The target is a type II toxin-antitoxin system RelE/ParE family toxin from Acidobacteriota.

Target sequence: MKRFAVEFTEKAIADLDASFEWGCEFWGAEQAAKWYFEMRDRIMEQLILAPLACPLAPQQDLYAAETRVLVIGRYNVLFHVHGKLVSILHIRGPFRER

Starting nanobody (VHH), numbered sequentially along the chain: QVQLQESGGGLVQAGGSLRLSCAASGRTFSIFEVGWFRQAPGTEREFVAAILWRVGYPYYADSVKGRFTISIDKAKNTVYLQMNSLKPEDTAVYYCAADLLRGSVAGYQYWGQGTQVTVSS

Predicted structure:
């Protein structure tokens, strides 16, 4: 069975943390934590097994390399695939900036 | 990679307290969650408590809620398990484990070697 190694970049980790902080403010800490755990799990499960099933992101010339998107609810997870490595660049949600 | 080292185990009377430590080293910025698990002889390893590394949110098994507190000192890369009101049934080898924001398999990838906690009646 072929599996990819998946890694969050520091920027992707910061995006995840910022969305958690927003969630604490608007949903409360318990729901934000459940979301935080579920996001990490769903991202890892999908991208370990089938990152190339995710479509290309629009406007490819905005990125340093070929960029794909995984949609989870209202969040877009942007990533690169390089050989068997998946590097997660951004996690963009509807409420990231308030 | 990540290395984990437990400490703080020992012998304590029922009703007493112990604080376990889990010191993490290596690529600690990648840690998502640190959990404590325990195993008594002849039983399966069971979840005790966990904490989300970066945001500090704790979770507990029902059997330890109100008695155990998990916390993190990020400056020391150390997770603590404060165990109060200990009972003989808390006797076990306690392990810390880390789940990371990287990998090619799901679940806890790094485990400490364990520390023995013995609660006498």
């Amino acid at each position: 069975m072929k599996r990819f190694a998946v890694e969050f970049t520091e920027k992707a980790i910061a995006d995840l943390d910022a969305s958690f902080e927003w969630g604490c403010e608007f949903w409360g800490a318990e729901q934000a934590a459940k979301w935080y755990f579920e996001m990490r799990d769903r991202i890892m499960e999908q991208l370990i097994l089938a990152p190339l099933a995710c479509p290309l992101a629009p406007q490819q010339d905005l990125y340093a390399a070929e960029t794909r998107v995984l949609v989870i609810g209202r969040y877009n997870v942007l990533f690169h695939v390089h050989g068997k490595l998946v590097s997660i660049l951004h996690i963009r949600g509807p409420f990231r900036e308030r | 990679q990540v290395q984990l080292q437990e400490s703080g185990g020992g012998l304590v009377q029922a009703g007493g307290s112990l604080r376990l430590s889990c010191a993490a080293s290596g690529r600690t910025f990648s840690i998502f969650e640190v959990g404590w698990f325990r195993q008594a002889p002849g039983t399966e390893r069971e979840f005790v408590a966990a904490i989300l590394w970066r945001v500090g949110y704790p979770y507990y098994a029902d059997s330890v809620k109100g008695r155990f507190t998990i916390s993190i000192d990020k400056a020391k890369n150390t997770v603590y398990l404060q165990m109060n009101s200990l009972k003989p049934e808390d006797t076990a080898v306690y392990y810390c484990a880390a789940d990371l924001l990287r990998g090619s398999v799901a679940g806890y990838q790094y485990w400490g070697q364990g520390t023995q906690v013995t609660v006498s009646s």

The structures and binding effects described here are all computed estimates that would need confirming by experiment.

If the binder is given D99N, it will likely bind the target about as well as before. Asp99 in CDR3 forms a salt bridge with target Arg40, and asparagine keeps a hydrogen bond there, while binder Leu101 comes to rest against the same arginine. A neutral polar partner therefore seems sufficient. The starting design remains the reference, the best design so far and the basis for the next variant.

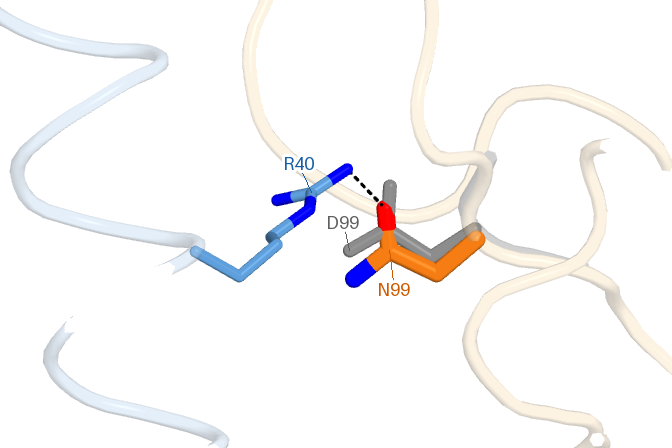
D99N beside target Arg40, with the old side chain gray, the new one orange and the target blue. Throughout, dashed lines are the polar contacts of just the one model drawn; the text follows the consensus of the predictions, so the two can differ.

F29W probably makes little difference to binding. Phe29 in CDR1 only grazes target Ile13, and the larger indole makes fuller contact, but the added hydrophobic surface brings no evident benefit. The substitution is not kept.

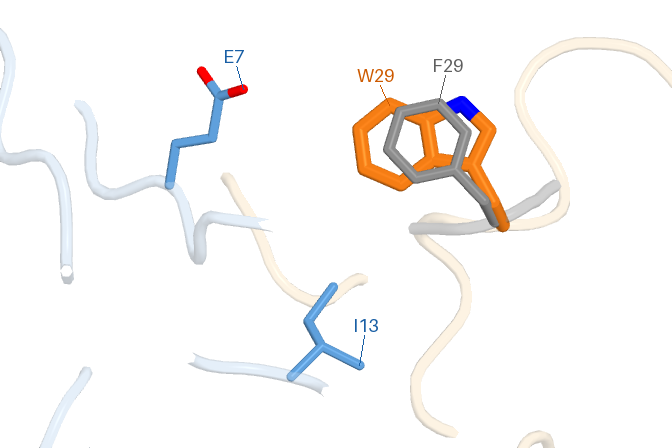
F29W with target Glu7 and Ile13.

D99E on the binder leaves predicted binding roughly level with the reference. The longer acid still pairs with target Arg40, although the backbone of binder Leu100 loses its hydrogen bond to that residue. The flexible arginine apparently accepts several polar arrangements, and Asp99 stays.

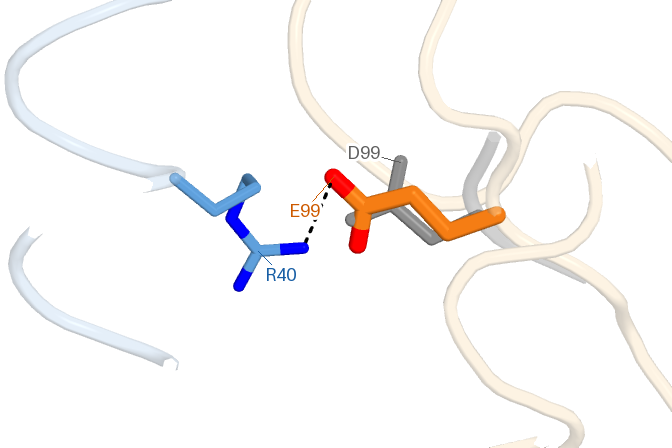
D99E with target Arg40.

With L52I and G103A, the binder is expected to bind much less tightly. Ile52 in CDR2 keeps leucine's contact with target Tyr36 and adds Phe37, while Ala103 preserves the backbone hydrogen bond to target Val6. Binder Ser104 settles against target Ala5, but binder Val55 leaves target Tyr36. Branching at 52 may disturb CDR2, or a methyl at 103 may strain CDR3; the contacts do not say which. Both are dropped.

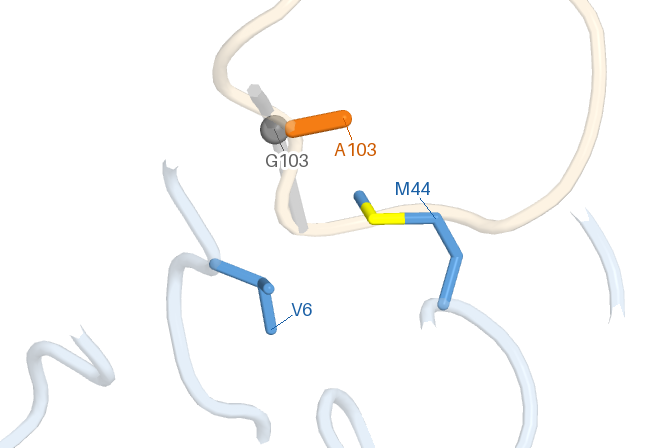
G103A with target Val6 and Met44.

With F32I and Y59F in place, the binder is predicted to fall far short of the reference. Phe32 in CDR1 lies against Tyr36, Phe37 and Arg40 on a target helix, whereas binder Tyr59 has no persistent contact. The variant cannot be placed reliably on the target, so its contacts are unknown. Losing the ring at 32 is the likelier cause, though it is not tested alone, and neither substitution is kept.

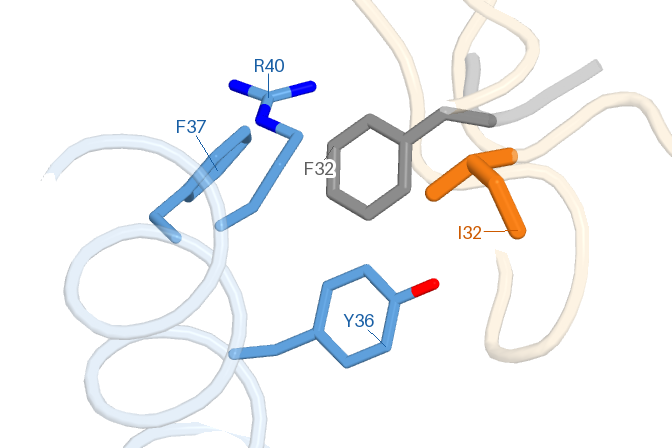
F32I with target Tyr36, Phe37 and Arg40.

Given R27W and F32L, the binder will likely bind the target far worse. Binder Arg27 has no stable partner in the reference, and again the modelled complex is too uncertain to interpret. This variant is discarded too, and the shared loss of binder Phe32 suggests that an aliphatic side chain cannot replace a flat ring against target Tyr36 and Phe37.

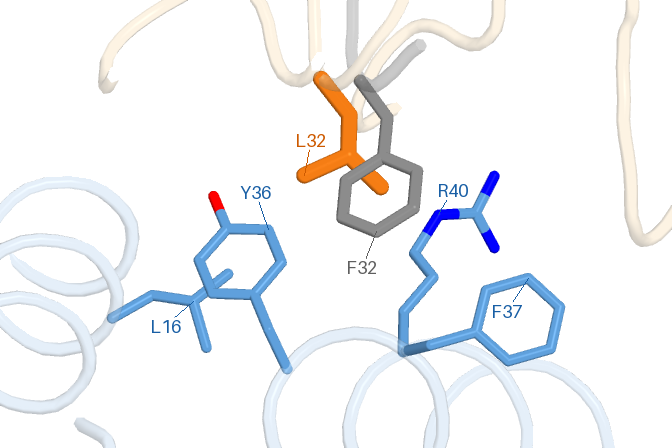
F32L with target Leu16, Tyr36, Phe37 and Arg40.

L101N probably impairs binding severely. Leu101 in CDR3 pairs its backbone with that of target Phe8 and sets its side chain against Phe8 and Ile13. Asparagine touches target Phe8 and Arg40 but loses the backbone bond and the Ile13 contact. CDR2 also adjusts, with Leu52 and Tyr57 meeting target Phe20 and binder Val55 leaving target Tyr36. A polar amide seems ill suited to this hydrophobic patch, where leucine may help hold the backbones in register. Leu101 stays.

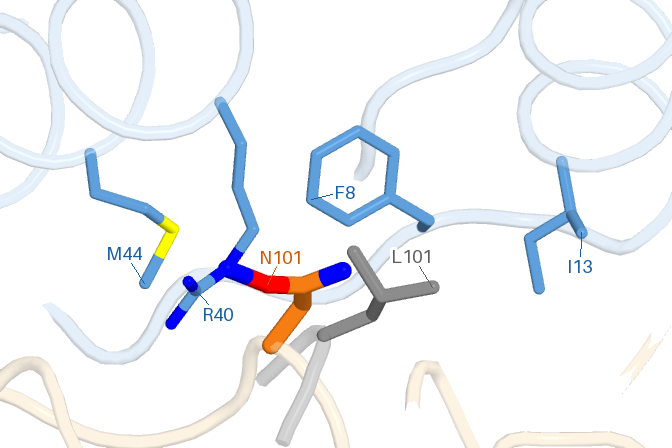
L101N with target Phe8, Ile13, Arg40 and Met44.

L52I and S104Q on the binder bring predicted binding below the reference. Ile52 again reaches target Phe37 as well as Tyr36. Where Ser104 only skims the target, Gln104 rests on its Ala5 and makes a backbone hydrogen bond with its Arg3. These gains do not explain the decline. Both variants carrying L52I fare poorly, which casts suspicion on it without isolating it, and the pair is set aside.

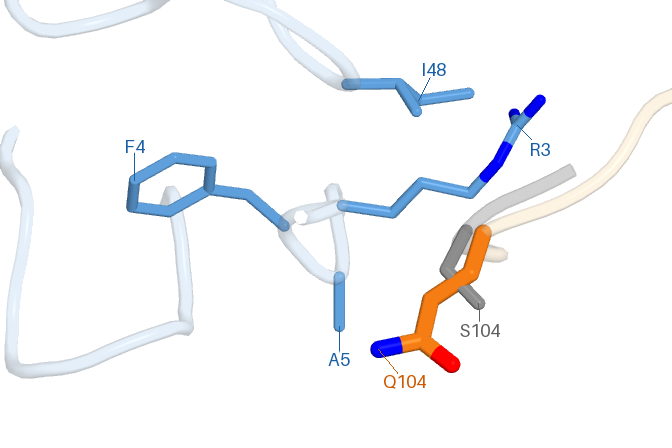
S104Q with target Arg3, Phe4, Ala5 and Ile48.

With P58T and S104E, the binder is expected to bind more tightly. Binder position 58 makes no lasting contact as either residue. Glu104 sits against target Ala5, which serine only brushes, and binder Leu101 gains contact with target Arg40. An acid may suit the nearby target Arg3, and replacing proline may relax CDR2, but the contributions cannot be separated. This variant becomes the reference.

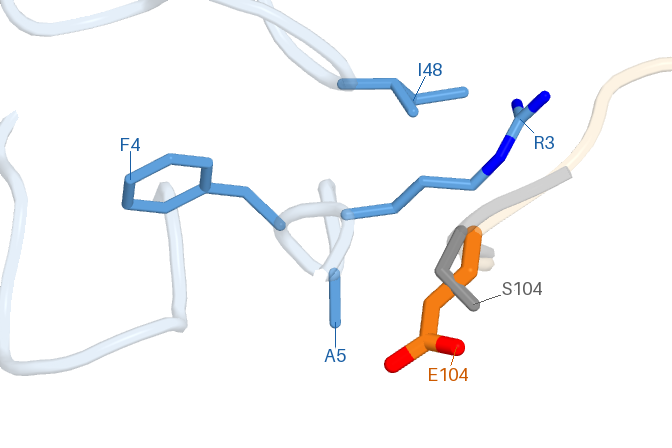
S104E with target Arg3, Phe4, Ala5 and Ile48.

With Y59W and R102K in place, the binder is predicted to underperform the new reference. There, binder Tyr59 leans on target Phe37 and binder Arg102 forms a salt bridge with target Glu7. Trp59 loses the Phe37 contact, as does binder Glu33, and Lys102 touches Glu7 without the salt bridge. The bulkier indole may fit poorly beside Phe37, although either substitution could contribute. Neither is carried forward.

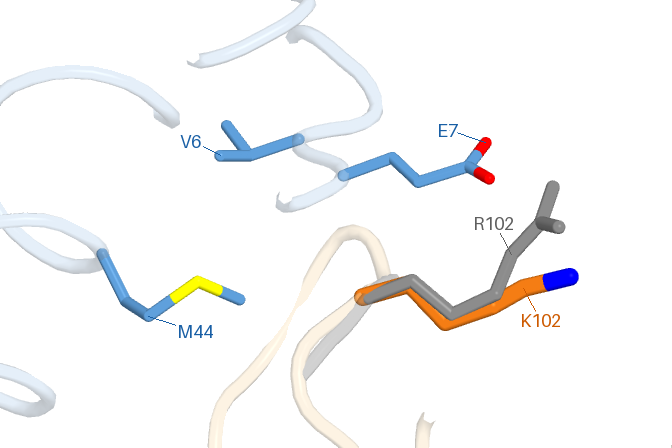
R102K with target Val6, Glu7 and Met44.

If the binder is given F29L and S30L, it will likely bind the target better. Leu29 keeps phenylalanine's contact with target Glu10 but gives up Ile13, while Leu30 reaches target Glu7 from a position where serine has no regular partner. Leucine can lie along the methylenes of a glutamate, which may account for the gain, though the two CDR1 substitutions are only tested together. Both enter the reference.

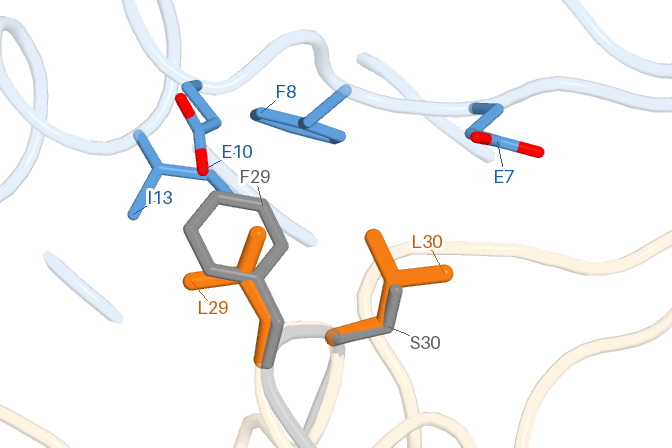
F29L and S30L with target Glu7, Phe8, Glu10 and Ile13.

Y57M probably impairs binding. Tyr57 in CDR2 spans target Ala29, Glu30 and Ala33, whereas methionine reaches only Ala33. Binder Glu33 and Tyr59 also let go of target Phe37, and binder Val55 of target Asp17, although binder Leu29 picks up target Ile13. A broad ring seems to cover this alanine-lined surface better and may steady its neighbours. Tyr57 is retained.

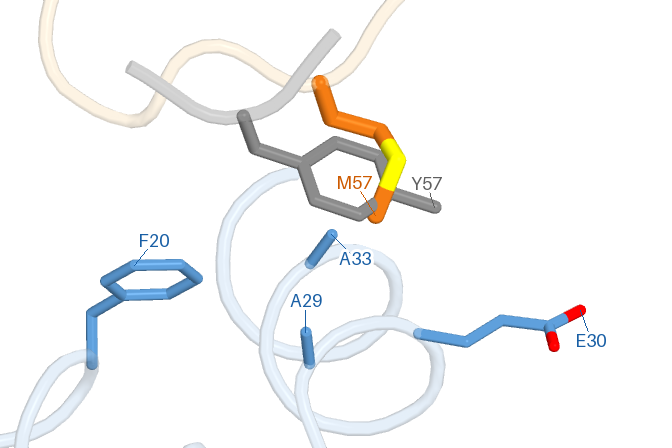
Y57M with target Phe20, Ala29, Glu30 and Ala33.

F32L and Y57G on the binder send predicted binding far below the reference. Leu32 keeps target Tyr36 and Arg40 but misses Phe37, and Gly57 abandons the tyrosine's patch, merely brushing target Phe20. The binder shifts, and its Arg27, Leu29 and Leu30 lose their hold on target Glu7 and Glu10. New contacts, including a salt bridge from binder Lys65 to target Glu30, do not compensate. The two rings plausibly help set the binder's orientation, and both stay.

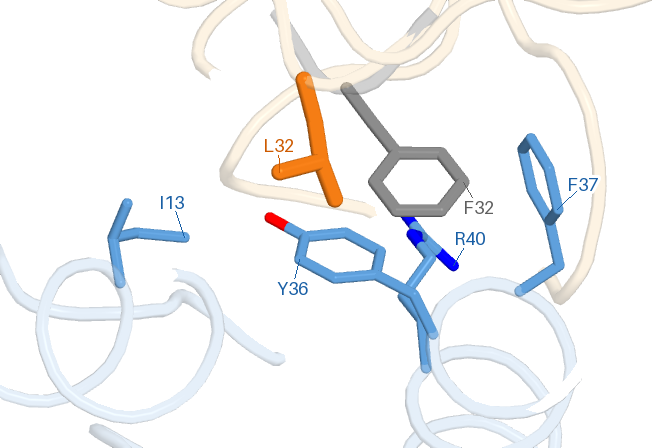
F32L with target Ile13, Tyr36, Phe37 and Arg40.

With R102S, the binder is expected to bind more tightly. Serine still touches target Glu7 but forfeits arginine's salt bridge, so the contacts do not explain the gain. Perhaps a small side chain eases crowding around Glu7, which binder Arg27 and Leu30 already engage. The result also hints that the lost salt bridge is not what hurts the Y59W and R102K variant, though that has a different CDR1. Ser102 joins the reference.

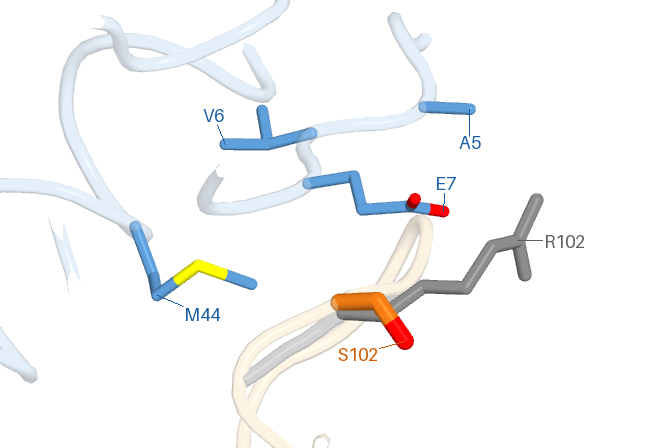
R102S with target Ala5, Val6, Glu7 and Met44.

With V105T and A106P in place, the binder is predicted to roughly match the reference. Binder position 105 only grazes target Arg3 and Ile48 as either residue, and Pro106 adds a glancing touch on Arg3 to alanine's on Ile48. This stretch of CDR3 seems peripheral enough to absorb modest changes. The reference is unchanged.

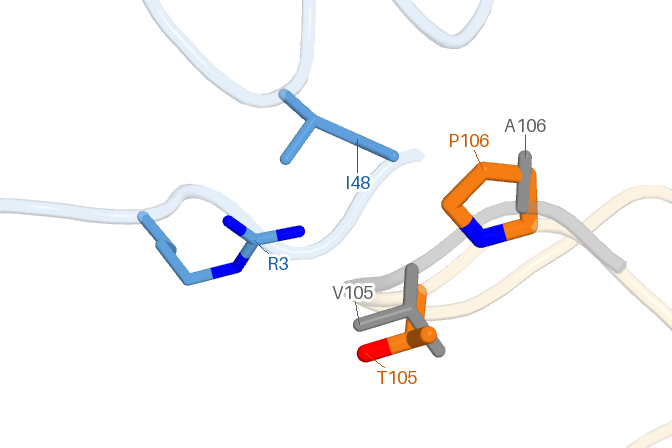
V105T and A106P with target Arg3 and Ile48.

F32V with A106Y probably impairs binding greatly. Valine removes the ring that meets target Tyr36, Phe37 and Arg40, while tyrosine adds bulk where alanine just reaches target Ile48. No trustworthy binding geometry emerges. The outcome fits the other replacements of binder Phe32, although crowding at 106 cannot be excluded, and both substitutions are dropped.

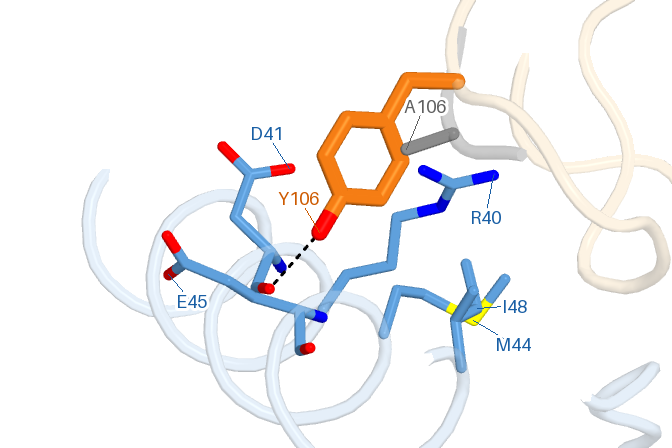
A106Y with target Arg40, Asp41, Met44, Glu45 and Ile48.

V55A and S102G on the binder put predicted binding far below the reference. Val55 nestles among target Asp17, Phe20 and Tyr36, of which alanine keeps only Phe20. Gly102 leaves target Glu7 and only skims Val6, Phe8 and Met44. Binder Leu30, Glu33 and Leu52 also lose target Glu7, Phe37 and Tyr36, respectively, while binder Leu29 gains target Ile13. A gap at 55, a more flexible CDR3 or both could loosen the interface, and neither substitution is kept.

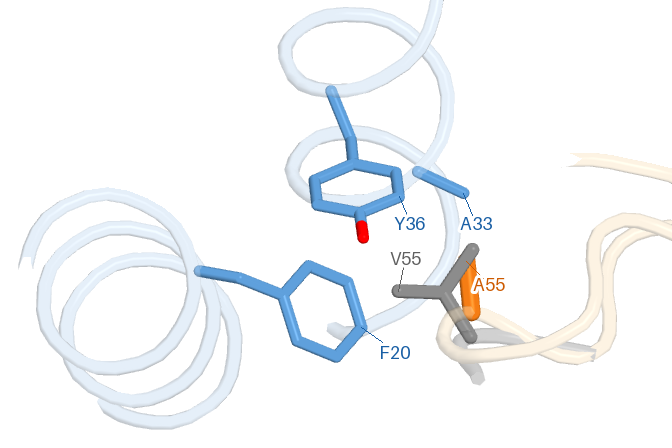
V55A with target Phe20, Ala33 and Tyr36, the old binder laid onto the new pose.

The best design overall carries F29L, S30L, P58T, R102S and S104E. It is predicted to bind far better than the starting nanobody, and its interface is modelled with confidence.

Final sequence: QVQLQESGGGLVQAGGSLRLSCAASGRTLLIFEVGWFRQAPGTEREFVAAILWRVGYTYYADSVKGRFTISIDKAKNTVYLQMNSLKPEDTAVYYCAADLLSGEVAGYQYWGQGTQVTVSS

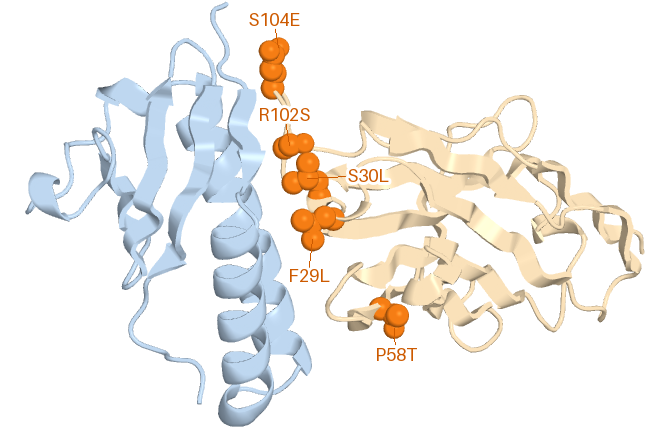
The whole final complex, with the target pale blue, the binder pale orange and the side chains that differ from the start as orange spheres.

The predictions favor a binder that covers the target's helices with aromatic and hydrophobic side chains while pairing CDR3 with its strand. On the helices, that means a ring at binder position 32 against target Tyr36, Phe37 and Arg40, another at 57 over target Ala29, Glu30 and Ala33, and support from binder Leu52, Val55 and Tyr59. Binder Arg54 pairs with target Asp17, though it is never varied. Along the strand, the backbones of binder Leu101 and Gly103 bond to target Phe8 and Val6, with a hydrophobic side chain preferred at 101. Position 99 accepts an acid or an amide facing target Arg40.

The predicted gains lie around this core: leucines at binder positions 29 and 30 together, Thr58 together with Glu104, and a small serine at 102. The predictions argue against aliphatic replacements at 32 or 57 and a polar residue at 101. Less certainly, since these changes come only in pairs, they also disfavor isoleucine at 52, alanine at 55 or 103, tryptophan at 59 and glycine at 102.